Our target was the large ribosomal subunit protein mL49 from Mucoromycotina, possibly just one domain of it.

The target sequence: MLRSIISSGLIKRSFSSAKEPAYVVARTSNQSLPVYSEIKNGGTQQLTIIRRIQGDAEALKTEMAALFPDAPKNHIKVNPTNNHIIIKGLYVNELKQWLANKGF

The starting nanobody, numbered sequentially along its chain: QVQLQESGGGLVQAGGSLRLSCAASEHIFSTYNIGWFRQAPGKEREFVAAIFPLLGTIYYADSVKGRFTISRDNAKRTQYLQMSSLKPEDTAVYYCAADRSISISEFRRNADYWGQGTQVTVSS

Here is the predicted structure of the unmutated complex.
Amino acid sequence: MLRSIISSGLIKRSFSSAKEPAYVVARTSNQSLPVYSEIKNGGTQQLTIIRRIQGDAEALKTEMAALFPDAPKNHIKVNPTNNHIIIKGLYVNELKQWLANKGF
Amino acid sequence: QVQLQESGGGLVQAGGSLRLSCAASEHIFSTYNIGWFRQAPGKEREFVAAIFPLLGTIYYADSVKGRFTISRDNAKRTQYLQMSSLKPEDTAVYYCAADRSISISEFRRNADYWGQGTQVTVSS
Repeated sequence: MLRSIISSGLIKRSFSSAKEPAYVVARTSNQSLPVYSEIKNGGTQQLTIIRRIQGDAEALKTEMAALFPDAPKNHIKVNPTNNHIIIKGLYVNELKQWLANKGF
Repeated sequence: QVQLQESGGGLVQAGGSLRLSCAASEHIFSTYNIGWFRQAPGKEREFVAAIFPLLGTIYYADSVKGRFTISRDNAKRTQYLQMSSLKPEDTAVYYCAADRSISISEFRRNADYWGQGTQVTVSS
């Protein structure tokens, strides 16, 4: 332990439970989490969209899947063009709270 | 067998306090959101409070906010509703309930599991 804190590189690896996160969800200029509802097909398709994801959105999707244990396989998806996550259903406030509790 | 079991109801004077307990099976406690509803005679059942562990959130109905506190004891697999500053309007049968959806709107409408209820009576 003591011997591993000498160099900044070794200290980072030795003491780092804070390795670089696979993703960051960046708040808007109003300090809001970027989670939005979208209603399509005349109201019959209801979606929740997460934007401003920097990094591995698939990792975020995998963690989010635990919130929906009874959901079908394609309930959550990542749009590879814009790196947004799309969830079937309206969960804006719930997912904002979840992201805030994760430290975003 | 029994998924949710309430206890702690009784008669209390206005301004008093009472703590309700909801003991849950291991499966329910570890994988469900657990909360409280109440129903006065002749009225619709209404949401009181809930803990959503996966979201890390606690919800309260406006009518109880600031007076009621919900908490968990993981070792006992029990959730508590601490009721303070009780009013005659709080008189009801209190039900423990559990649901897996993360939607508070869905939970407020209905839940997968319900306890049998415990009577709380607040006298003036």

All the structures and effects here came from computation, and none was measured at the bench.

We began with L54R/T57V/S105R, two mutations in CDR2 and one in CDR3. The old residues had no contacts to assign, since the starting nanobody could not be placed reliably. Against that start, the variant won on predicted affinity and became the running best. R54 hydrogen-bonded to the backbone of target A66 and lay against target L67 and P69, V57 rested on target Q97, and R105 bonded to the backbone of target L90. Long arginines reaching backbone oxygens may have helped settle the pose.

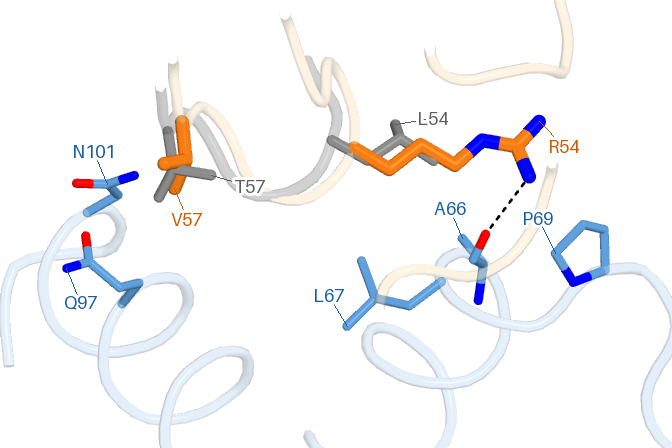
L54R and T57V near target A66, L67, P69, Q97 and N101, with old side chains gray, new ones orange and target residues blue. The close-ups each come from a single predicted structure, whose polar contacts are dashed; the text follows the consensus of the predictions, so the two can differ.

Next came L55I/I104F. L55 sat against target L67, E94 and W98, with a backbone hydrogen bond to target N101, while I104 bonded through its backbone to target E94. The model said the pair strengthened the interface, and both were carried forward. Those contacts all persisted, and R105 actually lost its bond to target L90. Isoleucine may have fitted the largely greasy patch better, but the contacts did not explain the gain.

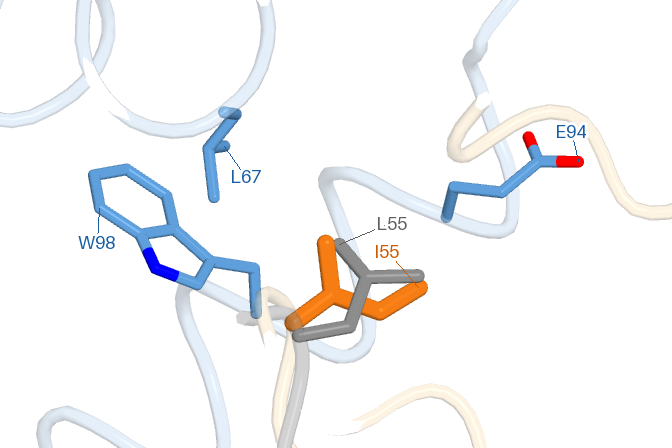
L55I beside target L67, E94 and W98.

I58T/D99H/A111P changed one CDR2 residue and two in CDR3, none in steady touch with the target. The prediction was a probable improvement, so all three stayed. The new residues made no lasting contacts either. Any benefit was presumably indirect, perhaps through loop shape, which proline can restrict.

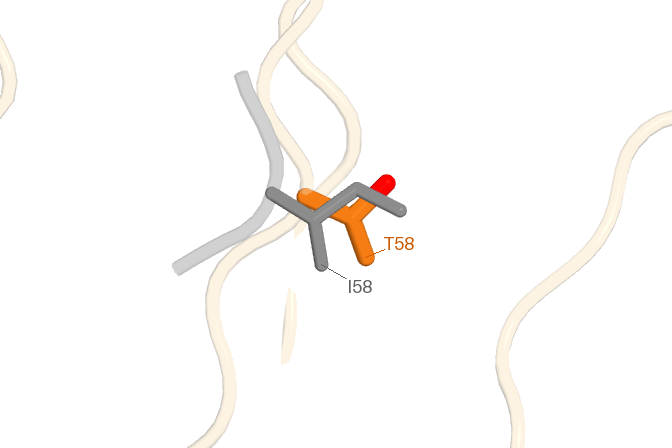
I58T, with no target residue close enough to draw.

In I34M/F104L, the CDR1 isoleucine had no regular target partner, and F104 supplied the backbone bond to target E94. According to the structural model, the mutations decreased binding, and they were dropped. L104 kept the bond and M34 stayed clear of the target, so the contacts left this loss unexplained.

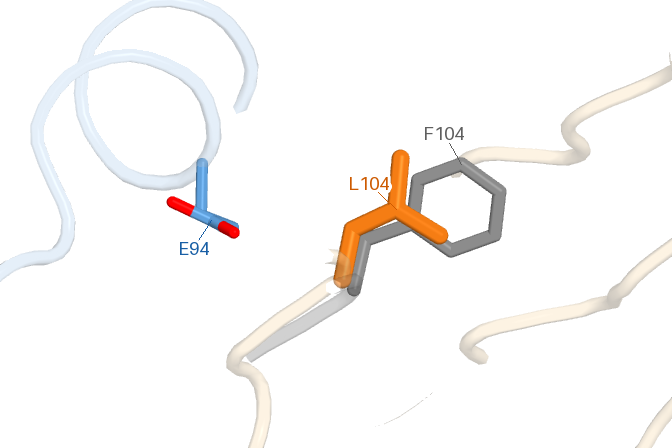
F104L beside target E94.

Then we had I55T/S101P/S103E. I55 occupied the patch of target L67, E94 and W98, while binder S101 grazed target Y91 and S103 leaned on it. The predicted complex bound far less tightly than the running best, and no reliable pose remained. Threonine could have been too polar for the patch, proline could have distorted CDR3, or glutamate could have been repelled by target E94.

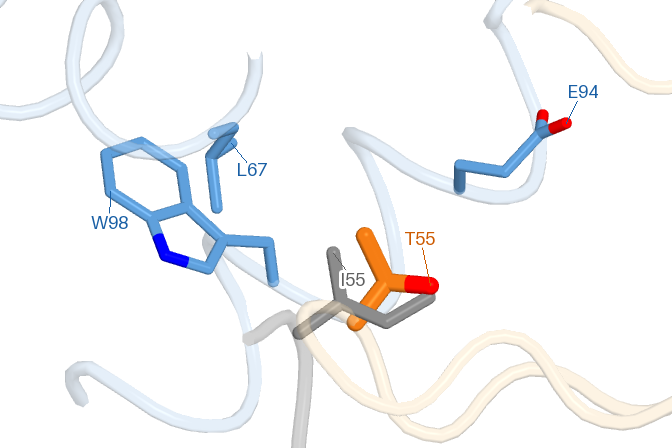
I55T with target L67, E94 and W98.

F52Y/V57T added two hydroxyls to CDR2, where F52 had no steady partner and V57 rested on target Q97. On predicted affinity, this variant tied with the running best, which we retained. Y52 stayed out of contact and T57 still met target Q97, suggesting that either small branched residue could serve there. Nearby, I55 traded target L67 for Q97, and R54 lost a backbone bond that by then went to target L67.

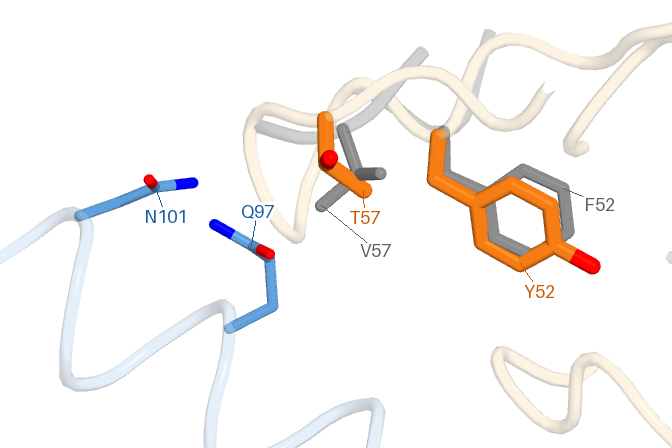
V57T and F52Y near target Q97 and N101.

I55V/G56N changed the isoleucine on the greasy patch and the neighboring glycine, both of which bonded through the backbone to target N101. The model said this greatly weakened the interface. Both bonds survived, but V55 touched target L67 and W98 without reaching E94. Valine, one carbon shorter, may have underfilled the site, though the asparagine could also have contributed.

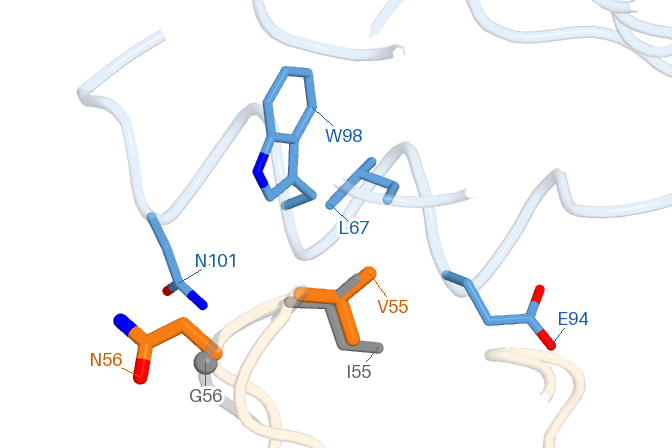
I55V and G56N with target L67, E94, W98 and N101.

G56N/Y59F/R105F took that same glycine along with Y59 and R105, which each only brushed target E94. The computed verdict was a probable impairment. N56 kept the backbone bond, F59 skimmed target N93 and Q97, and F105 remained at the fringe of target E94. Removing a positive charge near that glutamate may have cost something, but the mutations could not be separated.

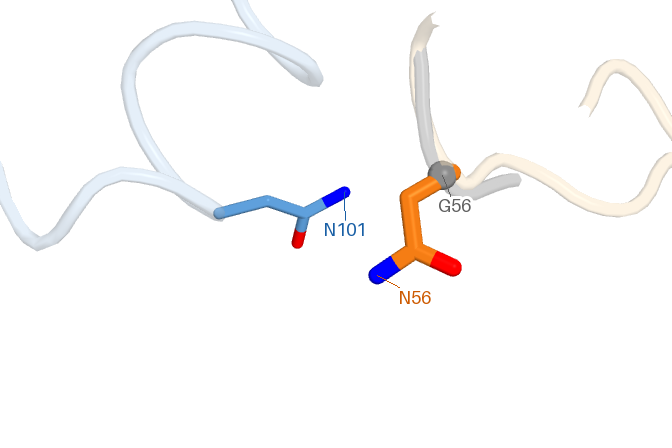
G56N beside target N101.

F104R stood alone, at the residue whose backbone bonded to target E94. According to the structural model, it left binding essentially unaffected, and we stayed with phenylalanine. R104 made the same bond and formed no salt bridge. At this stage, the position seemed to work mainly through its backbone.

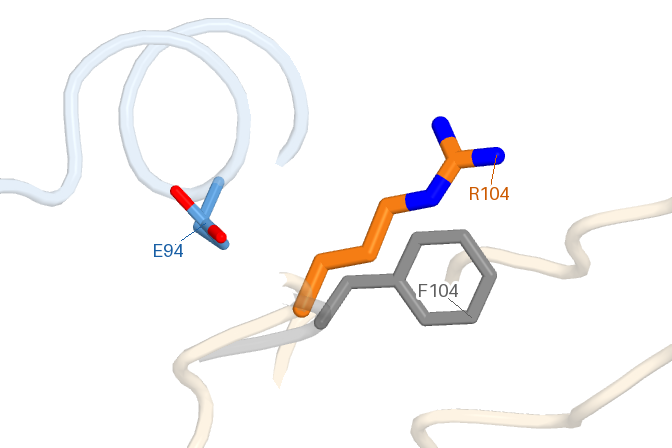
F104R beside target E94.

I34M/F104I again paired the noncontacting CDR1 site with the backbone link to target E94. This complex was predicted to bind much less tightly than the running best. The link held, and binder T31 and I102 picked up target P69 and E94, respectively. But R54 lost its bond to target L67, and R100 lost its salt bridge with target D70. Since I34M/F104L had suffered less, isoleucine's branching next to the backbone may have shifted the loop in this background.

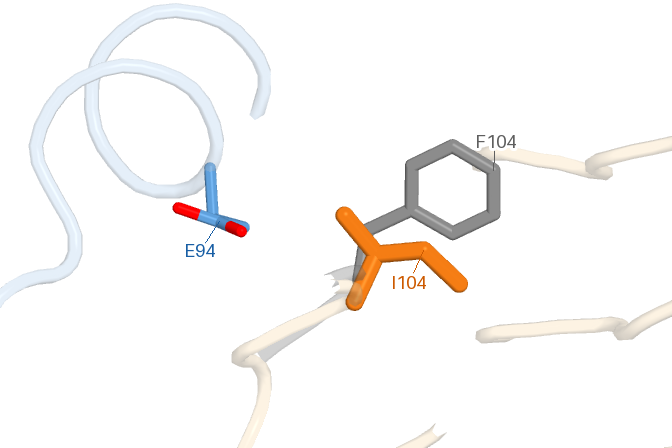
F104I beside target E94.

S101D replaced the CDR3 serine that only grazed target Y91. The variant beat the running best on predicted affinity and took its place. D101 now lay against target Y91 and hydrogen-bonded to it. A carboxylate is a good acceptor for a tyrosine hydroxyl, which offered a likely reason, and here the credit belonged to a single mutation.

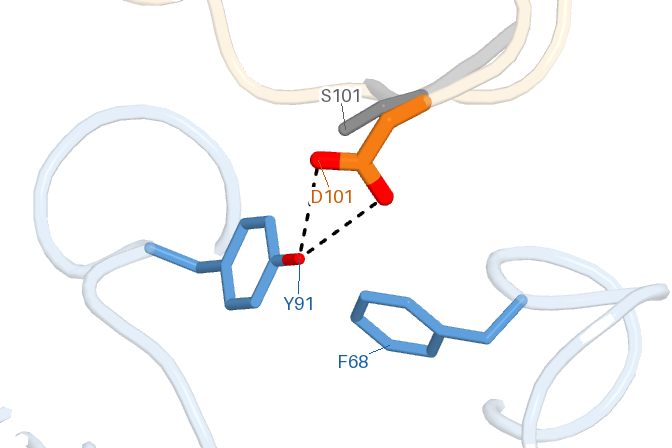
S101D with target F68 and Y91.

Next door, I102H changed an isoleucine nestled among target L67, F68 and Y91. The model said it severely weakened the interface, and the nanobody could no longer be placed with any certainty. That hydrophobic cluster probably could not accommodate a flat, polar ring with hydrogen-bonding needs of its own.

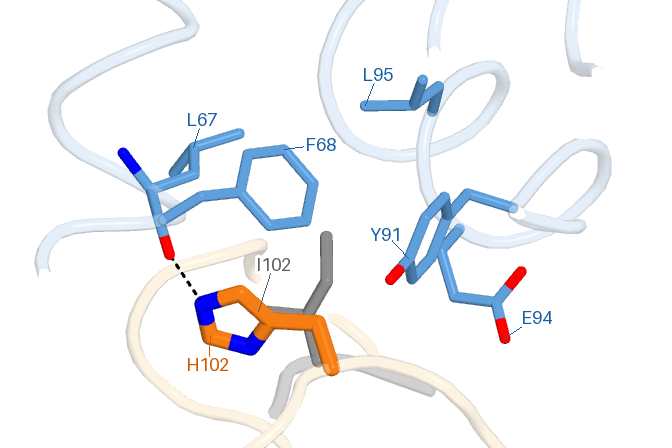
I102H among target L67, F68, Y91, E94 and L95.

G56A/D101H/F104Y involved the backbone bonds to target N101 and E94, plus the aspartate's grip on target Y91. The prediction was a probable impairment, and a large one. A56 merely skimmed target N101, and H101 met target F68 and Y91 without the hydrogen bond, although Y104 kept its backbone link. CDR1 gained contacts with target P69 and D70, while R54 lost its bond to target L67 and its contact with P69, and I55 left target L67. The binder seemed to have tilted away from its CDR2 hold.

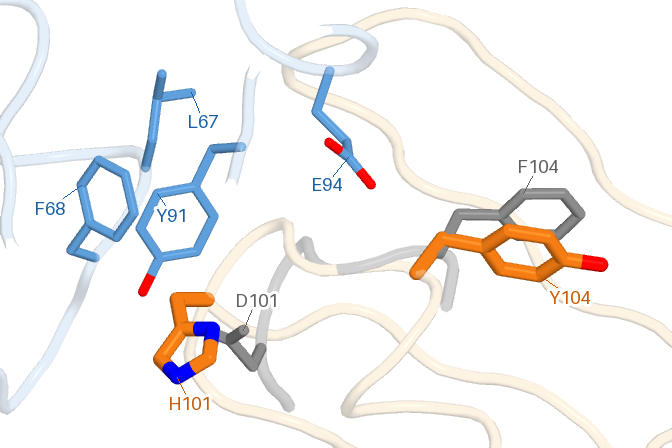
D101H and F104Y with target L67, F68, Y91 and E94.

I55M/I102R/F104Y replaced both isoleucines flanking target L67, along with the phenylalanine bonded to target E94. According to the structural model, binding decreased sharply, leaving no dependable pose. Arginine in the hydrophobic cluster was a natural suspect, given the histidine result, though the other mutations may have shared the blame.

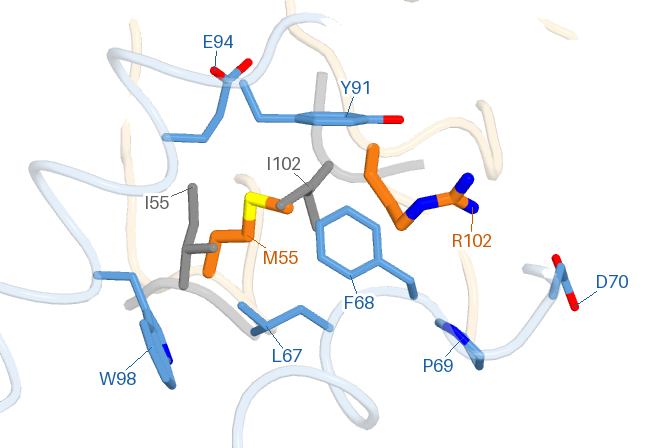
I55M and I102R near target L67, F68, Y91, E94 and W98.

I55V/G56E returned to the CDR2 pair at the greasy patch and target N101. The modelled complex bound less tightly than the running best. E56 preserved its backbone bond, but V55 lost its own and again fell short of target E94. That fitted the idea that valine was too small, without isolating it.

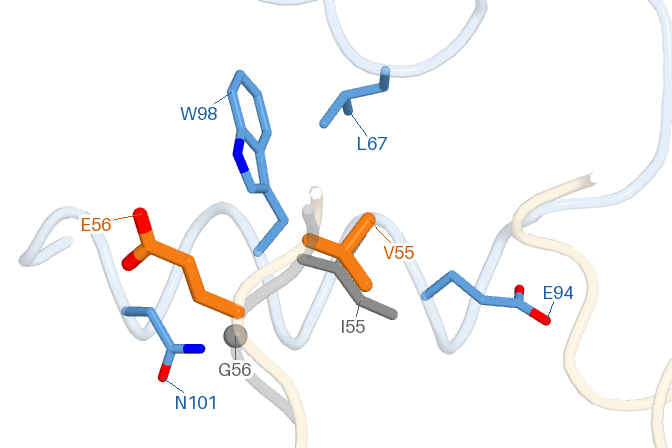
I55V and G56E with target L67, E94, W98 and N101.

G56D/Y59D put acids at the glycine bonded to target N101 and at the tyrosine that brushed target E94 and Q97. Against the running best, this variant won on predicted affinity, and both mutations were kept. D56 held the backbone bond, while D59 made no steady contact. The notable change was at F104, which now lay against target N93, E94 and Q97, as I102 let go of target L67. Removing the tyrosine may have made room for the phenylalanine. Evidently position 56 did not require glycine.

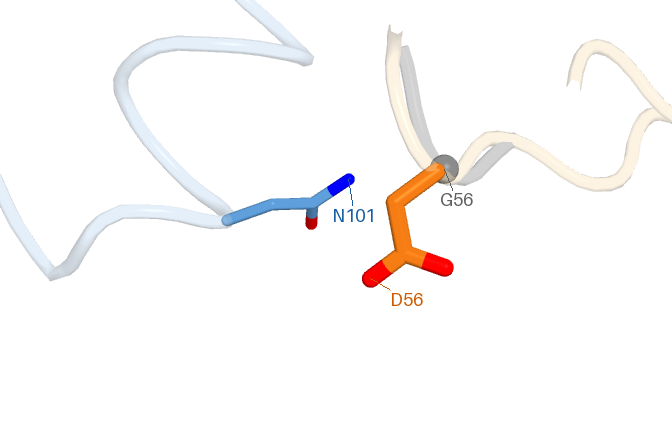
G56D beside target N101.

In R54I/D101S/I102M, the old residues were the arginine holding target L67 and P69, the aspartate bonded to target Y91, and the isoleucine against target F68 and Y91. The model said the interface was much weaker. I54 touched only target L67, and S101 lost steady contact. M102 spread across target L67, F68, Y91, E94 and L95, but that wider reach apparently could not repay the lost hydrogen bonds.

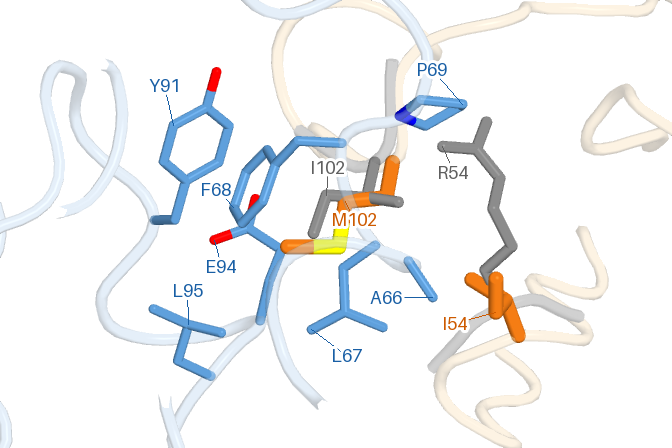
I102M and R54I near target L67, F68, P69, Y91, E94 and L95.

R100F/S103R/F104R changed the salt bridge to target D70, the serine on target Y91, and the ring lying along target N93, E94 and Q97. The computed result was a probable, large impairment. F100 rested on target P69 and D70 with no charge to offer, R103 met target Y91 and E94, and R104 hardly reached E94, losing the backbone bond. I102 gained target L67 and E94, but D101 no longer lay against target Y91. Losing the salt bridge probably hurt, and F104R may have mattered more now that the ring had contacts to lose.

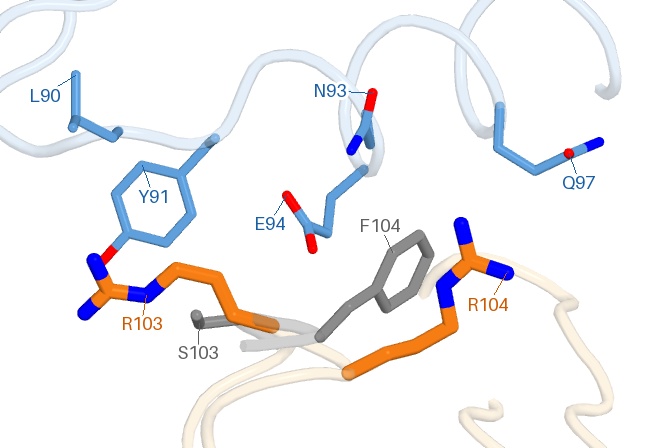
F104R and S103R with target L90, Y91, N93, E94 and Q97.

The overall best was therefore the design reached with G56D/Y59D, predicted to bind far better than the start and with a confidently modelled interface.

Its sequence: QVQLQESGGGLVQAGGSLRLSCAASEHIFSTYNIGWFRQAPGKEREFVAAIFPRIDVTDYADSVKGRFTISRDNAKRTQYLQMSSLKPEDTAVYYCAAHRDISFREFRRNPDYWGQGTQVTVSS

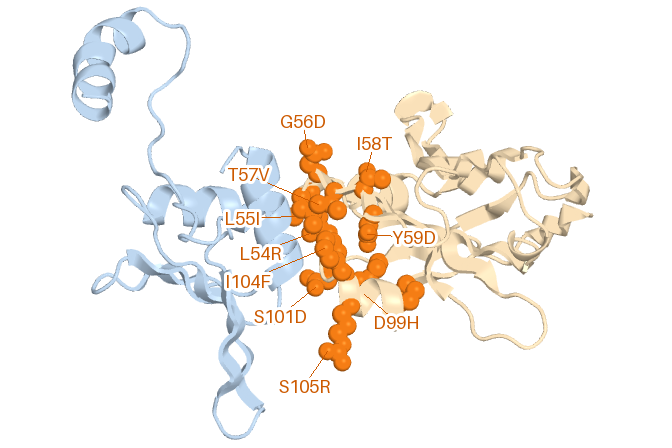
The whole final complex, with the target pale blue, the binder pale orange and side chains that differ from the start as orange spheres.

So what did this target want? The predictions favored CDR2 and CDR3 together covering a hydrophobic surface and fastening its polar edges. At the center, they favored isoleucine at binder 55, against target L67, E94 and W98, and at binder 102, against target F68 and Y91. Around these, they favored R54 reaching the backbone of target L67, R100 pairing with target D70, and D101 hydrogen-bonding to target Y91, with a small S103 alongside. Phenylalanine suited binder 104, lying along target N93, E94 and Q97 and bonding through its backbone to E94. Binder 55 and 56 supplied backbone bonds to target N101, with aspartate at 56 and 59 favored as a pair, and valine or threonine served at 57.

The predictions argued most directly against histidine at binder 102. With less certainty, because the mutations came in groups, they disfavored arginine there, smaller or polar residues at 55, and giving up R54, R100 or D101. Extra contacts elsewhere did not rescue the mutants that lost those polar anchors.